Q: The target is an ExeA-like protein from Pseudomonadota, possibly a single domain of it, and the binder is an antibody Fv.

Target sequence: MLIGYLTGEKPVSAELVESVLSRQLDDLEPTLTRHGYRIKDLVEQFDAKPTEIKALFSNALDPVRAAELRDKMLAAGLPI

Starting design: VH: QITLKESGPTLVKPTQTLTLTCTFSGFSLDEGYVGISWIRQPPGKALEWLASILSDDRKYYNPSLKSRLTVTKDTSKNQVVLTMTNMDPVDTATYYCAREYRFRADYWGQGTLVTVSS VL: DIQMTQSPSSLSTSVGDRVTITCRASQDIMIYLAWYQQKPGKAPKLLIYDATSLQSGVASRFSGSGSGTDFTFTISSLQPEDVATYFCQQYADYPETFGQGTKLEIK

Structure prediction before any mutation:
Amino acid sequence: MLIGYLTGEKPVSAELVESVLSRQLDDLEPTLTRHGYRIKDLVEQFDAKPTEIKALFSNALDPVRAAELRDKMLAAGLPI
Amino acid sequence: QITLKESGPTLVKPTQTLTLTCTFSGFSLDEGYVGISWIRQPPGKALEWLASILSDDRKYYNPSLKSRLTVTKDTSKNQVVLTMTNMDPVDTATYYCAREYRFRADYWGQGTLVTVSS
Amino acid sequence: DIQMTQSPSSLSTSVGDRVTITCRASQDIMIYLAWYQQKPGKAPKLLIYDATSLQSGVASRFSGSGSGTDFTFTISSLQPEDVATYFCQQYADYPETFGQGTKLEIK
Repeated sequence: MLIGYLTGEKPVSAELVESVLSRQLDDLEPTLTRHGYRIKDLVEQFDAKPTEIKALFSNALDPVRAAELRDKMLAAGLPI
Repeated sequence: QITLKESGPTLVKPTQTLTLTCTFSGFSLDEGYVGISWIRQPPGKALEWLASILSDDRKYYNPSLKSRLTVTKDTSKNQVVLTMTNMDPVDTATYYCAREYRFRADYWGQGTLVTVSS
Repeated sequence: DIQMTQSPSSLSTSVGDRVTITCRASQDIMIYLAWYQQKPGKAPKLLIYDATSLQSGVASRFSGSGSGTDFTFTISSLQPEDVATYFCQQYADYPETFGQGTKLEIK
């Protein structure tokens, strides 16, 4: 894995490696969990109900609302 | 200081439409994490959530009443309006509006009793 | 819908006593539970939010505990002004739902 060499002198972290793999798998929840985001953190940061976050992770949320939340997460710089 | 007050008719006949206005001060619906909830309490009974309208204009309705409820806001007037159609005597209750901050009702109006009878 | 079952429905106890009221949610609501006090003819007043956090301006004798489905509200030493009905509320999901209330009286 070459990610560690791209980010500088530190060894590649397991967190960084898992972030790359999660993007390949297109799985939102594992990526956010590996970066320390719990449901509580997402509820507070994005003003969303806990059940909306759970539905987003299980692909059960209304598509318009899901896109809105993903756009807010991207704008905030989350690694998704 | 944050205050909310409900206004509207106190007596409504069955089948009529109820319109209630929540007027508030000390905060704005332009603020993040803020909304207005409508909650009712039949005499001697538990509170029942009716509807919420959030600062970003998301609207949520109690599914058991959804076809009868409409909530709207006028941010420039600091008002939220609840409309409830086809009133019935079982809808007799005290109606509250409350500020919803991060989904919890932290400030409540005094409430207005709406009696539905012929 | 998430049902909130509150216990007991009424309680009569003495000034200075410790009071405990419980709420059980029919589904996991994590920490998203509030406790309210309501005196006759008045609107509810928020006491505790997020299961354990004390609302600003609320006396420290009030506390909350629990997470998931089982929650407890405690008054450490009952005062005469605490005579009221107490409600729990979940706000994890719509529709938001309330417990049926606990009427607290002094013997």

How does this design sit on the target?

A: The prediction finds no reliable placement for it. Every structure and outcome discussed here is computed, and none is measured. Binder residues carry HC or LC for the heavy or light chain, and numbering runs sequentially along each chain, not by an antibody scheme. Each variant is built on the best design so far, the incumbent, and compared with it.

Q: What does HC D30S do?

A: HC Asp30 lies in CDR-H1, with no contacts that can be assigned. Serine is predicted to be tolerated, but the antibody still has no settled position. The starting design remains the incumbent.

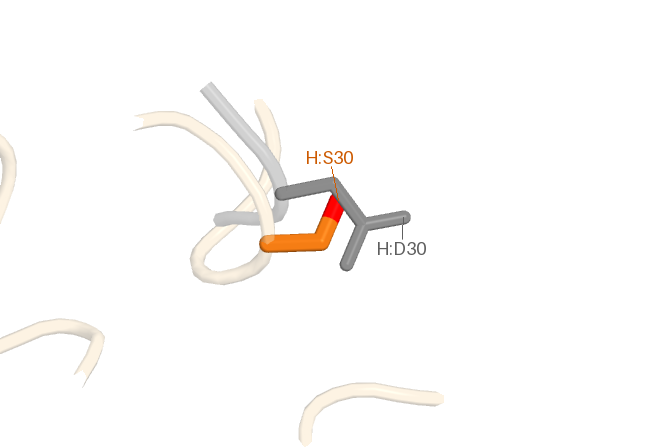
HC D30S is shown with the old side chain gray and the new one orange; target residues, blue in these close-ups, are too distant to appear here. Dashes in these pictures mark polar contacts in a single prediction; the text counts only contacts that most of the models share.

Q: What about HC I36V/F103H with LC Y94D?

A: These alter HC Ile36 in CDR-H1, HC Phe103 in CDR-H3 and LC Tyr94 in CDR-L3, none of which has a defined partner yet. The combination is predicted to be advantageous and becomes the incumbent.

A definite pose emerges. HC His103 hydrogen-bonds to the backbone of target Asp47 and Ala48 and rests against Ala48 and Lys49. LC Asp94 forms a salt bridge with target Lys49, and its backbone bonds to Thr51. HC Val36 makes no lasting contact. Histidine's ring has polar nitrogens that phenylalanine lacks, which may help anchor the loop, but this variant cannot divide the credit.

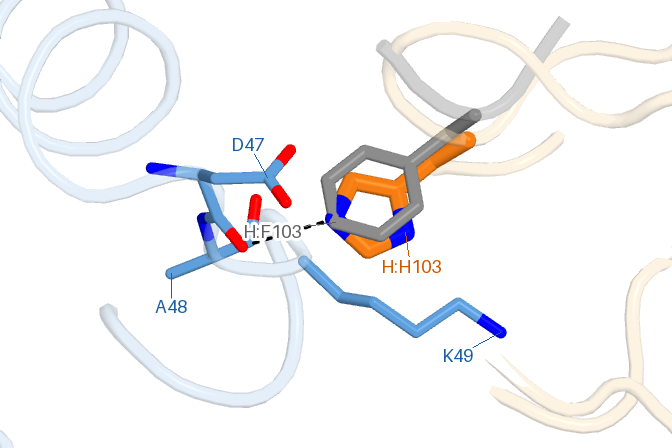
HC F103H is shown beside target Asp47, Ala48 and Lys49.

Q: How does LC D28I/Y91F/D93E fare?

A: In CDR-L1, LC Asp28 grazes target Lys54. In CDR-L3, LC Tyr91 brushes target Pro50, while LC Asp93 hydrogen-bonds to target Thr51 through both backbone and side chain. These edits are expected to hurt, so the incumbent stays. The variant cannot be placed with confidence. The longer glutamate may spoil the bonding geometry at Thr51, though either other edit could be responsible.

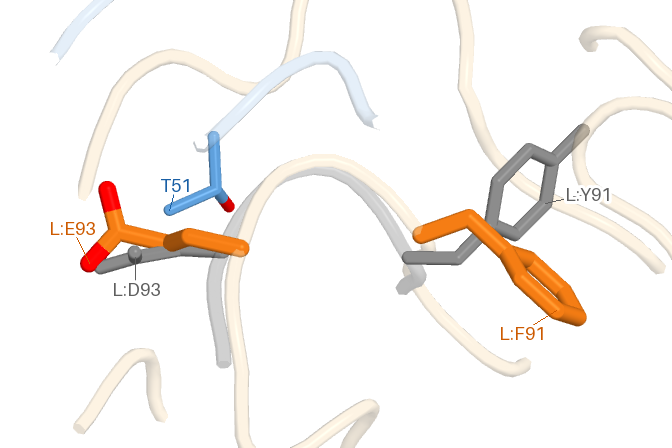
LC Y91F/D93E is shown near target Thr51, with the variant laid onto the earlier design's pose.

Q: And HC Y33R with LC D94Y/P95L?

A: HC Tyr33 in CDR-H1 leans on target Asp47. LC Asp94 holds its salt bridge to target Lys49 and backbone bond to Thr51, while neighbouring LC Pro95 has no stable contact. This set is expected to help, and all three edits carry forward.

HC Arg33 still lies against target Asp47 and also reaches Glu44, pairing with its charge and bonding to its backbone. HC Arg102 trades a hydrogen bond to that backbone for a salt bridge with Glu44, and LC Ala92 settles against target Pro50. The restored LC Tyr94 only skims target Lys49 and Thr51, and LC Leu95 has no steady partner. Better charge pairing at Glu44 plausibly outweighs the lost bridge to Lys49, although no edit is isolated.

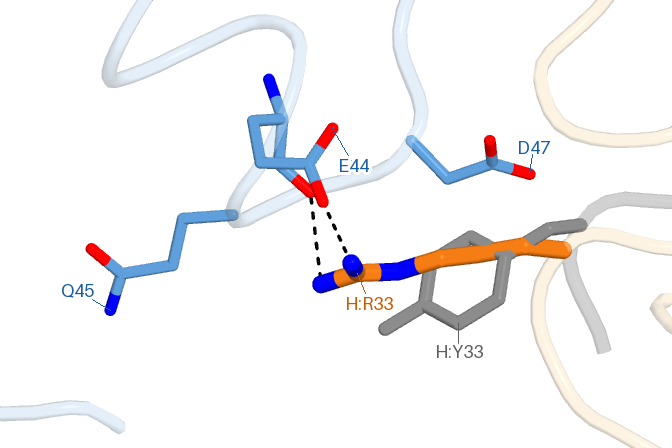
HC Y33R is shown with target Glu44, Gln45 and Asp47.

Q: What happens with LC A92I alone?

A: LC Ala92 in CDR-L3 sits against target Pro50, and its backbone hydrogen-bonds with Thr51. Isoleucine is predicted to be damaging and is not kept. No dependable pose remains. Backbone bonds require a close approach, and a bulky, branched side chain probably prevents it.

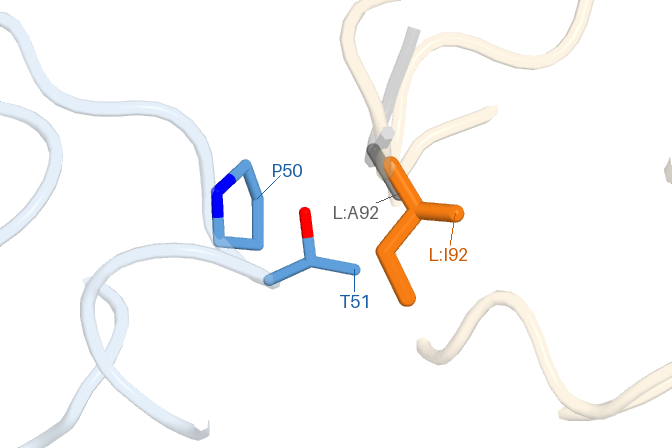
LC A92I is shown next to target Pro50 and Thr51.

Q: And HC G32F alone?

A: HC Gly32 in CDR-H1 has no consistent contact with the target. The edit is predicted to be advantageous, giving a new incumbent. HC Phe32 lies against target Asp47, while HC His103 gives up its contacts with target Ala48. The ring likely helps by covering surface that glycine cannot reach, and it may also make the loop less flexible.

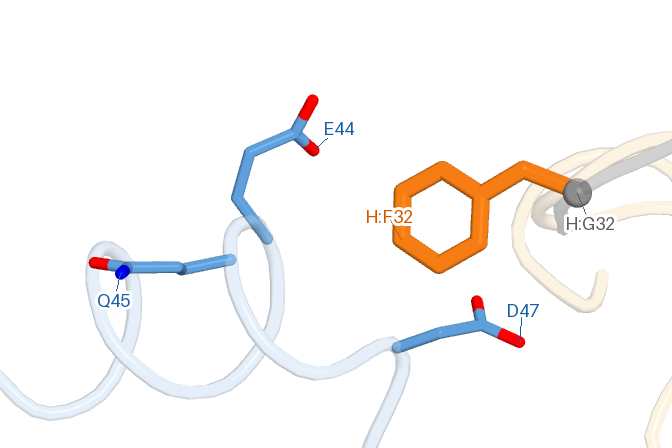
HC G32F is shown with target Glu44, Gln45 and Asp47.

Q: What comes of HC D30T/E31T with LC E96D?

A: HC Asp30 and Glu31 in CDR-H1 have no regular partners, whereas LC Glu96 in CDR-L3 forms a salt bridge with target Lys49. The changes are predicted to be tolerated, with no clear gain, so the incumbent stands. Neither threonine engages the target, and LC Asp96 keeps the bridge. That pairing seems to accept either length of acidic side chain.

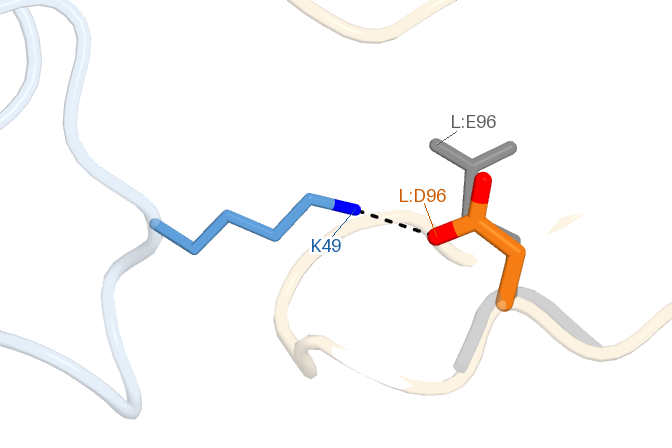
LC E96D is shown beside target Lys49.

Q: How about HC F32K/R33G/R102H?

A: HC Phe32 and Arg33 both lie against target Asp47, and HC Arg33 and Arg102, the latter in CDR-H3, both form salt bridges with target Glu44. Replacing them is expected to hurt, and the variant is dropped.

HC Lys32 meets target Gln45 and bonds to its backbone, HC Gly33 hardly reaches Asp47, and HC His102 touches Glu44 without a bridge. Elsewhere, HC His103 regains target Ala48 and LC Met30 meets Pro50, but HC Tyr60 loses target Glu52 and LC Tyr32 loses Val43. Removing the positive partners of Glu44 is a likely cost that the new contacts fail to repay.

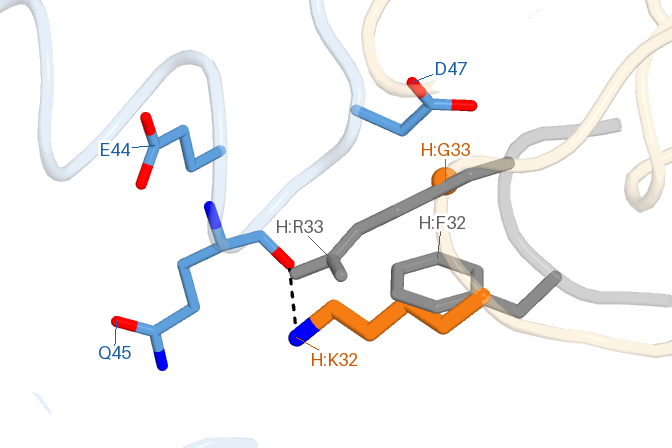
HC F32K/R33G is shown with target Glu44, Gln45 and Asp47.

Q: What does the reversion HC H103F do?

A: In the incumbent, HC His103 hydrogen-bonds to the backbone and side chain of target Asp47, and rests on Asp47 and Lys49. Going back is predicted to be damaging, so histidine stays. HC Phe103 fits against target Asp47, Ala48 and Lys49 but makes no hydrogen bonds. This single edit supports the inference that the position needs a polar ring, and that filling the space is not enough.

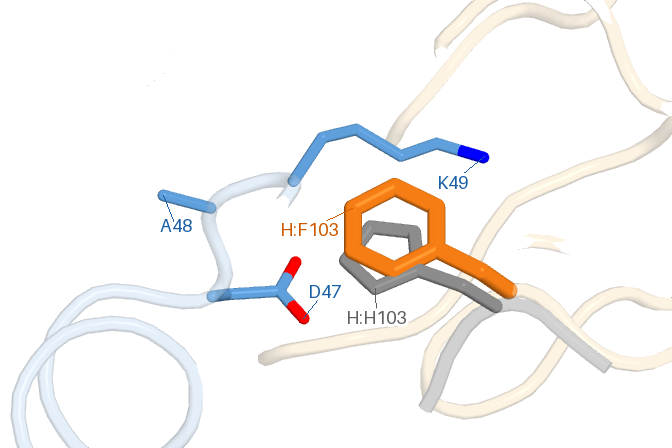
HC H103F is shown against target Asp47, Ala48 and Lys49.

Q: What about HC F32G/R58G with LC Y91F?

A: HC Phe32 covers target Asp47. HC Arg58 in CDR-H2 forms a salt bridge with that aspartate and bonds to its backbone, while lying against target Arg65 despite their like charges. LC Tyr91 lightly touches target Lys49 and Pro50. The variant is predicted to be severely damaging and is discarded. It has no reliable pose to inspect. Stripping two side chains from around Asp47 is a plausible cause, though the lost tyrosine hydroxyl may also matter.

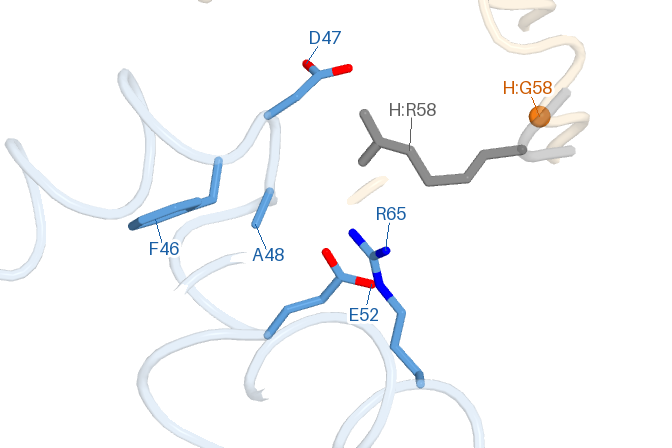
HC R58G is shown with target Phe46, Asp47, Ala48, Glu52 and Arg65.

Q: And HC R58Y/Y60W with LC A92I?

A: HC Arg58 holds target Asp47, its CDR-H2 neighbour HC Tyr60 hydrogen-bonds to target Glu52, and LC Ala92 sits at target Pro50 and Thr51. These edits are expected to hurt badly, leaving the incumbent in place. The antibody's position again becomes uncertain. LC A92I is already unfavorable alone, and exchanging the arginine's charge for an aromatic ring may add to the harm. The effect of tryptophan cannot be separated out.

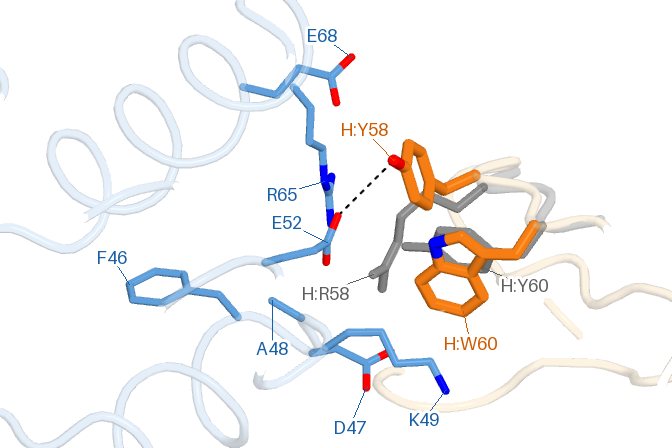
HC R58Y/Y60W is shown among target residues including Asp47, Lys49, Glu52 and Arg65.

Q: How does HC E31T/G35A with LC I31F turn out?

A: HC Glu31 and Gly35 in CDR-H1 and LC Ile31 in CDR-L1 all lack persistent target contacts. Together the edits are expected to help, and this variant becomes the incumbent.

LC Phe31 now rests on target Lys40, whose long hydrocarbon stem suits an aromatic ring. HC Thr31 and Ala35 still have no steady partners. LC Tyr94 closes on target Lys49 and gains a hydrogen bond to Glu52 as HC Tyr60 loses its own. The bond from HC His103 to the target backbone moves from Asp47 to Ala48. The added ring may explain the gain, but the HC edits could contribute by adjusting loop shape.

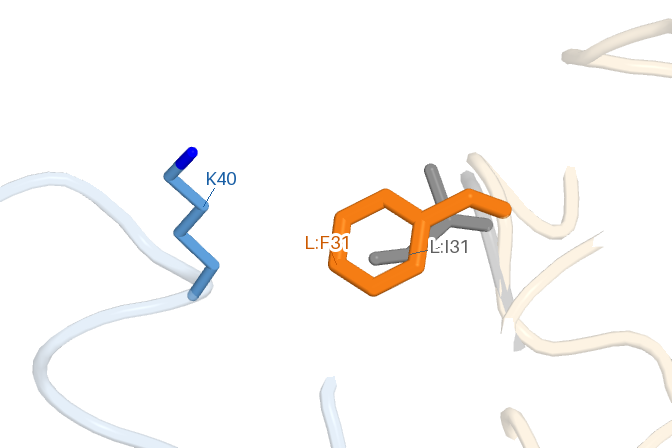
LC I31F is shown beside target Lys40.

Q: What follows from HC L54W with LC Y91R/Y94W?

A: HC Leu54 in CDR-H2 just reaches target Asp47. The backbone of LC Tyr91 bonds to target Lys49, and LC Tyr94 lies against Lys49 and Glu52, hydrogen-bonding to the latter. The set is predicted to be strongly damaging and is not adopted.

LC Arg91 keeps the backbone bond but brings positive charge close to target Lys49. HC Trp54 presses on target Asp47, and LC Trp94 keeps the tyrosine's contacts while adding target Ala48. Meanwhile HC Arg33 loses its bridge to target Glu44, HC His103 loses its bond to Asp47, and HC Asp56 nears the like-charged target Glu68. Repulsion and extra bulk may together disturb the polar network.

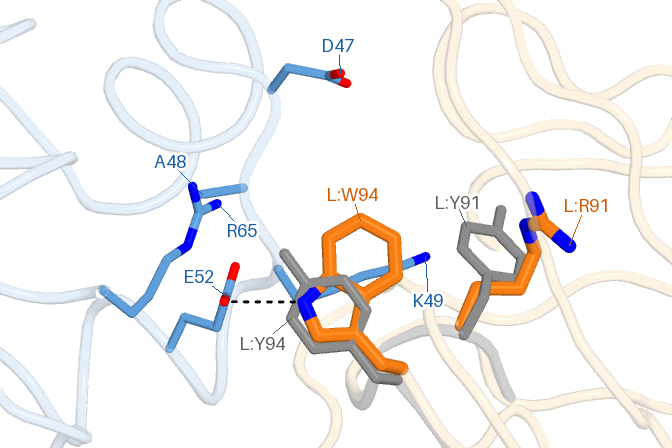
LC Y91R/Y94W is shown with target Asp47, Ala48, Lys49, Glu52 and Arg65.

Q: What about HC R58K/Y60F with LC Y94F?

A: HC Arg58 grips the side chain and backbone of target Asp47, close to Arg65 and Lys72. HC Tyr60 now only grazes target Arg65, while LC Tyr94 contacts target Lys49 and bonds to Glu52. Though chemically conservative, the edits are expected to hurt greatly, and the incumbent holds.

HC Lys58 leaves Asp47 to pair with target Glu68, still near Arg65. HC Phe60 has no lasting contact, and LC Phe94 merely brushes target Lys49 and Thr51. Arginine's broad guanidinium group and the LC Tyr94 hydroxyl probably supply bonds their substitutes cannot, though their shares are unknown.

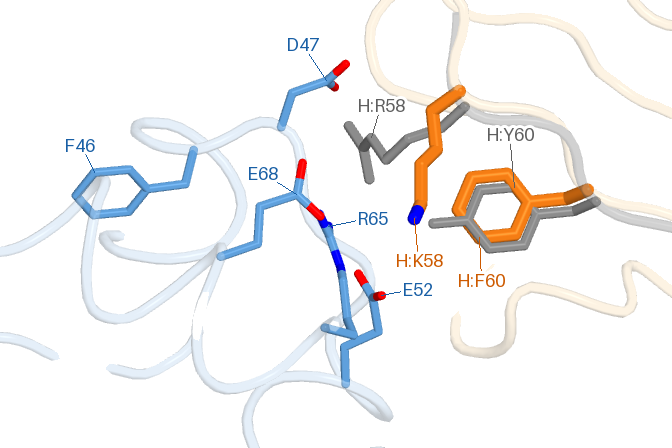
HC R58K/Y60F is shown with target Phe46, Asp47, Glu52, Arg65 and Glu68.

Q: And HC R102H by itself?

A: HC Arg102 forms a salt bridge with target Glu44. Histidine is predicted to be damaging, so arginine is retained. HC His102 still hydrogen-bonds to Glu44, but a shorter, mostly neutral side chain is probably a poorer partner for the carboxylate.

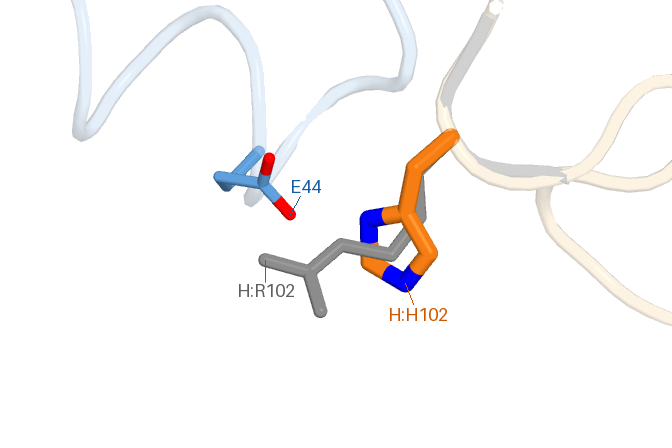
HC R102H is shown beside target Glu44.

Q: Which design is best overall?

A: It is the incumbent carrying HC E31T/G32F/Y33R/G35A/I36V/F103H and LC I31F/P95L. It is predicted to be far better than the start, with moderate confidence in the modelled interface.

Final design: VH: QITLKESGPTLVKPTQTLTLTCTFSGFSLDTFRVAVSWIRQPPGKALEWLASILSDDRKYYNPSLKSRLTVTKDTSKNQVVLTMTNMDPVDTATYYCAREYRHRADYWGQGTLVTVSS VL: DIQMTQSPSSLSTSVGDRVTITCRASQDIMFYLAWYQQKPGKAPKLLIYDATSLQSGVASRFSGSGSGTDFTFTISSLQPEDVATYFCQQYADYLETFGQGTKLEIK

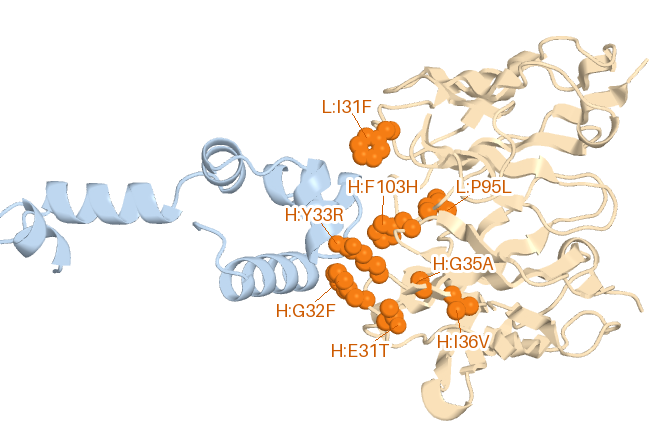
The whole final complex is shown with the target pale blue, the binder pale orange and the side chains that differ from the start as orange spheres.

Q: What does this target want from a binder?

A: The predictions favor a heavy chain that meets the target's acidic residues with arginines: HC Arg33 and Arg102 at Glu44, and HC Arg58 at Asp47. Around target Asp47 they also favor the polar ring of HC His103 and aromatic cover from HC Phe32. HC Asp56 adds a salt bridge to target Lys72.

On the light chain, they favor a small residue at LC 92, with the CDR-L3 backbone and LC Asp93 bonding along target Lys49 and Thr51. Either acid at LC 96 pairs with Lys49, and LC Tyr94 offers a hydrogen bond to target Glu52. LC Met30, Phe31 and Tyr32 supply nonpolar surface against target Ile39, Lys40, Val43 and Pro50.

Single edits argue against isoleucine at LC 92, histidine at HC 102 and phenylalanine at HC 103. Combined edits suggest, less directly, avoiding positive charge at LC 91 and any replacement of HC Arg58 tried here, even lysine.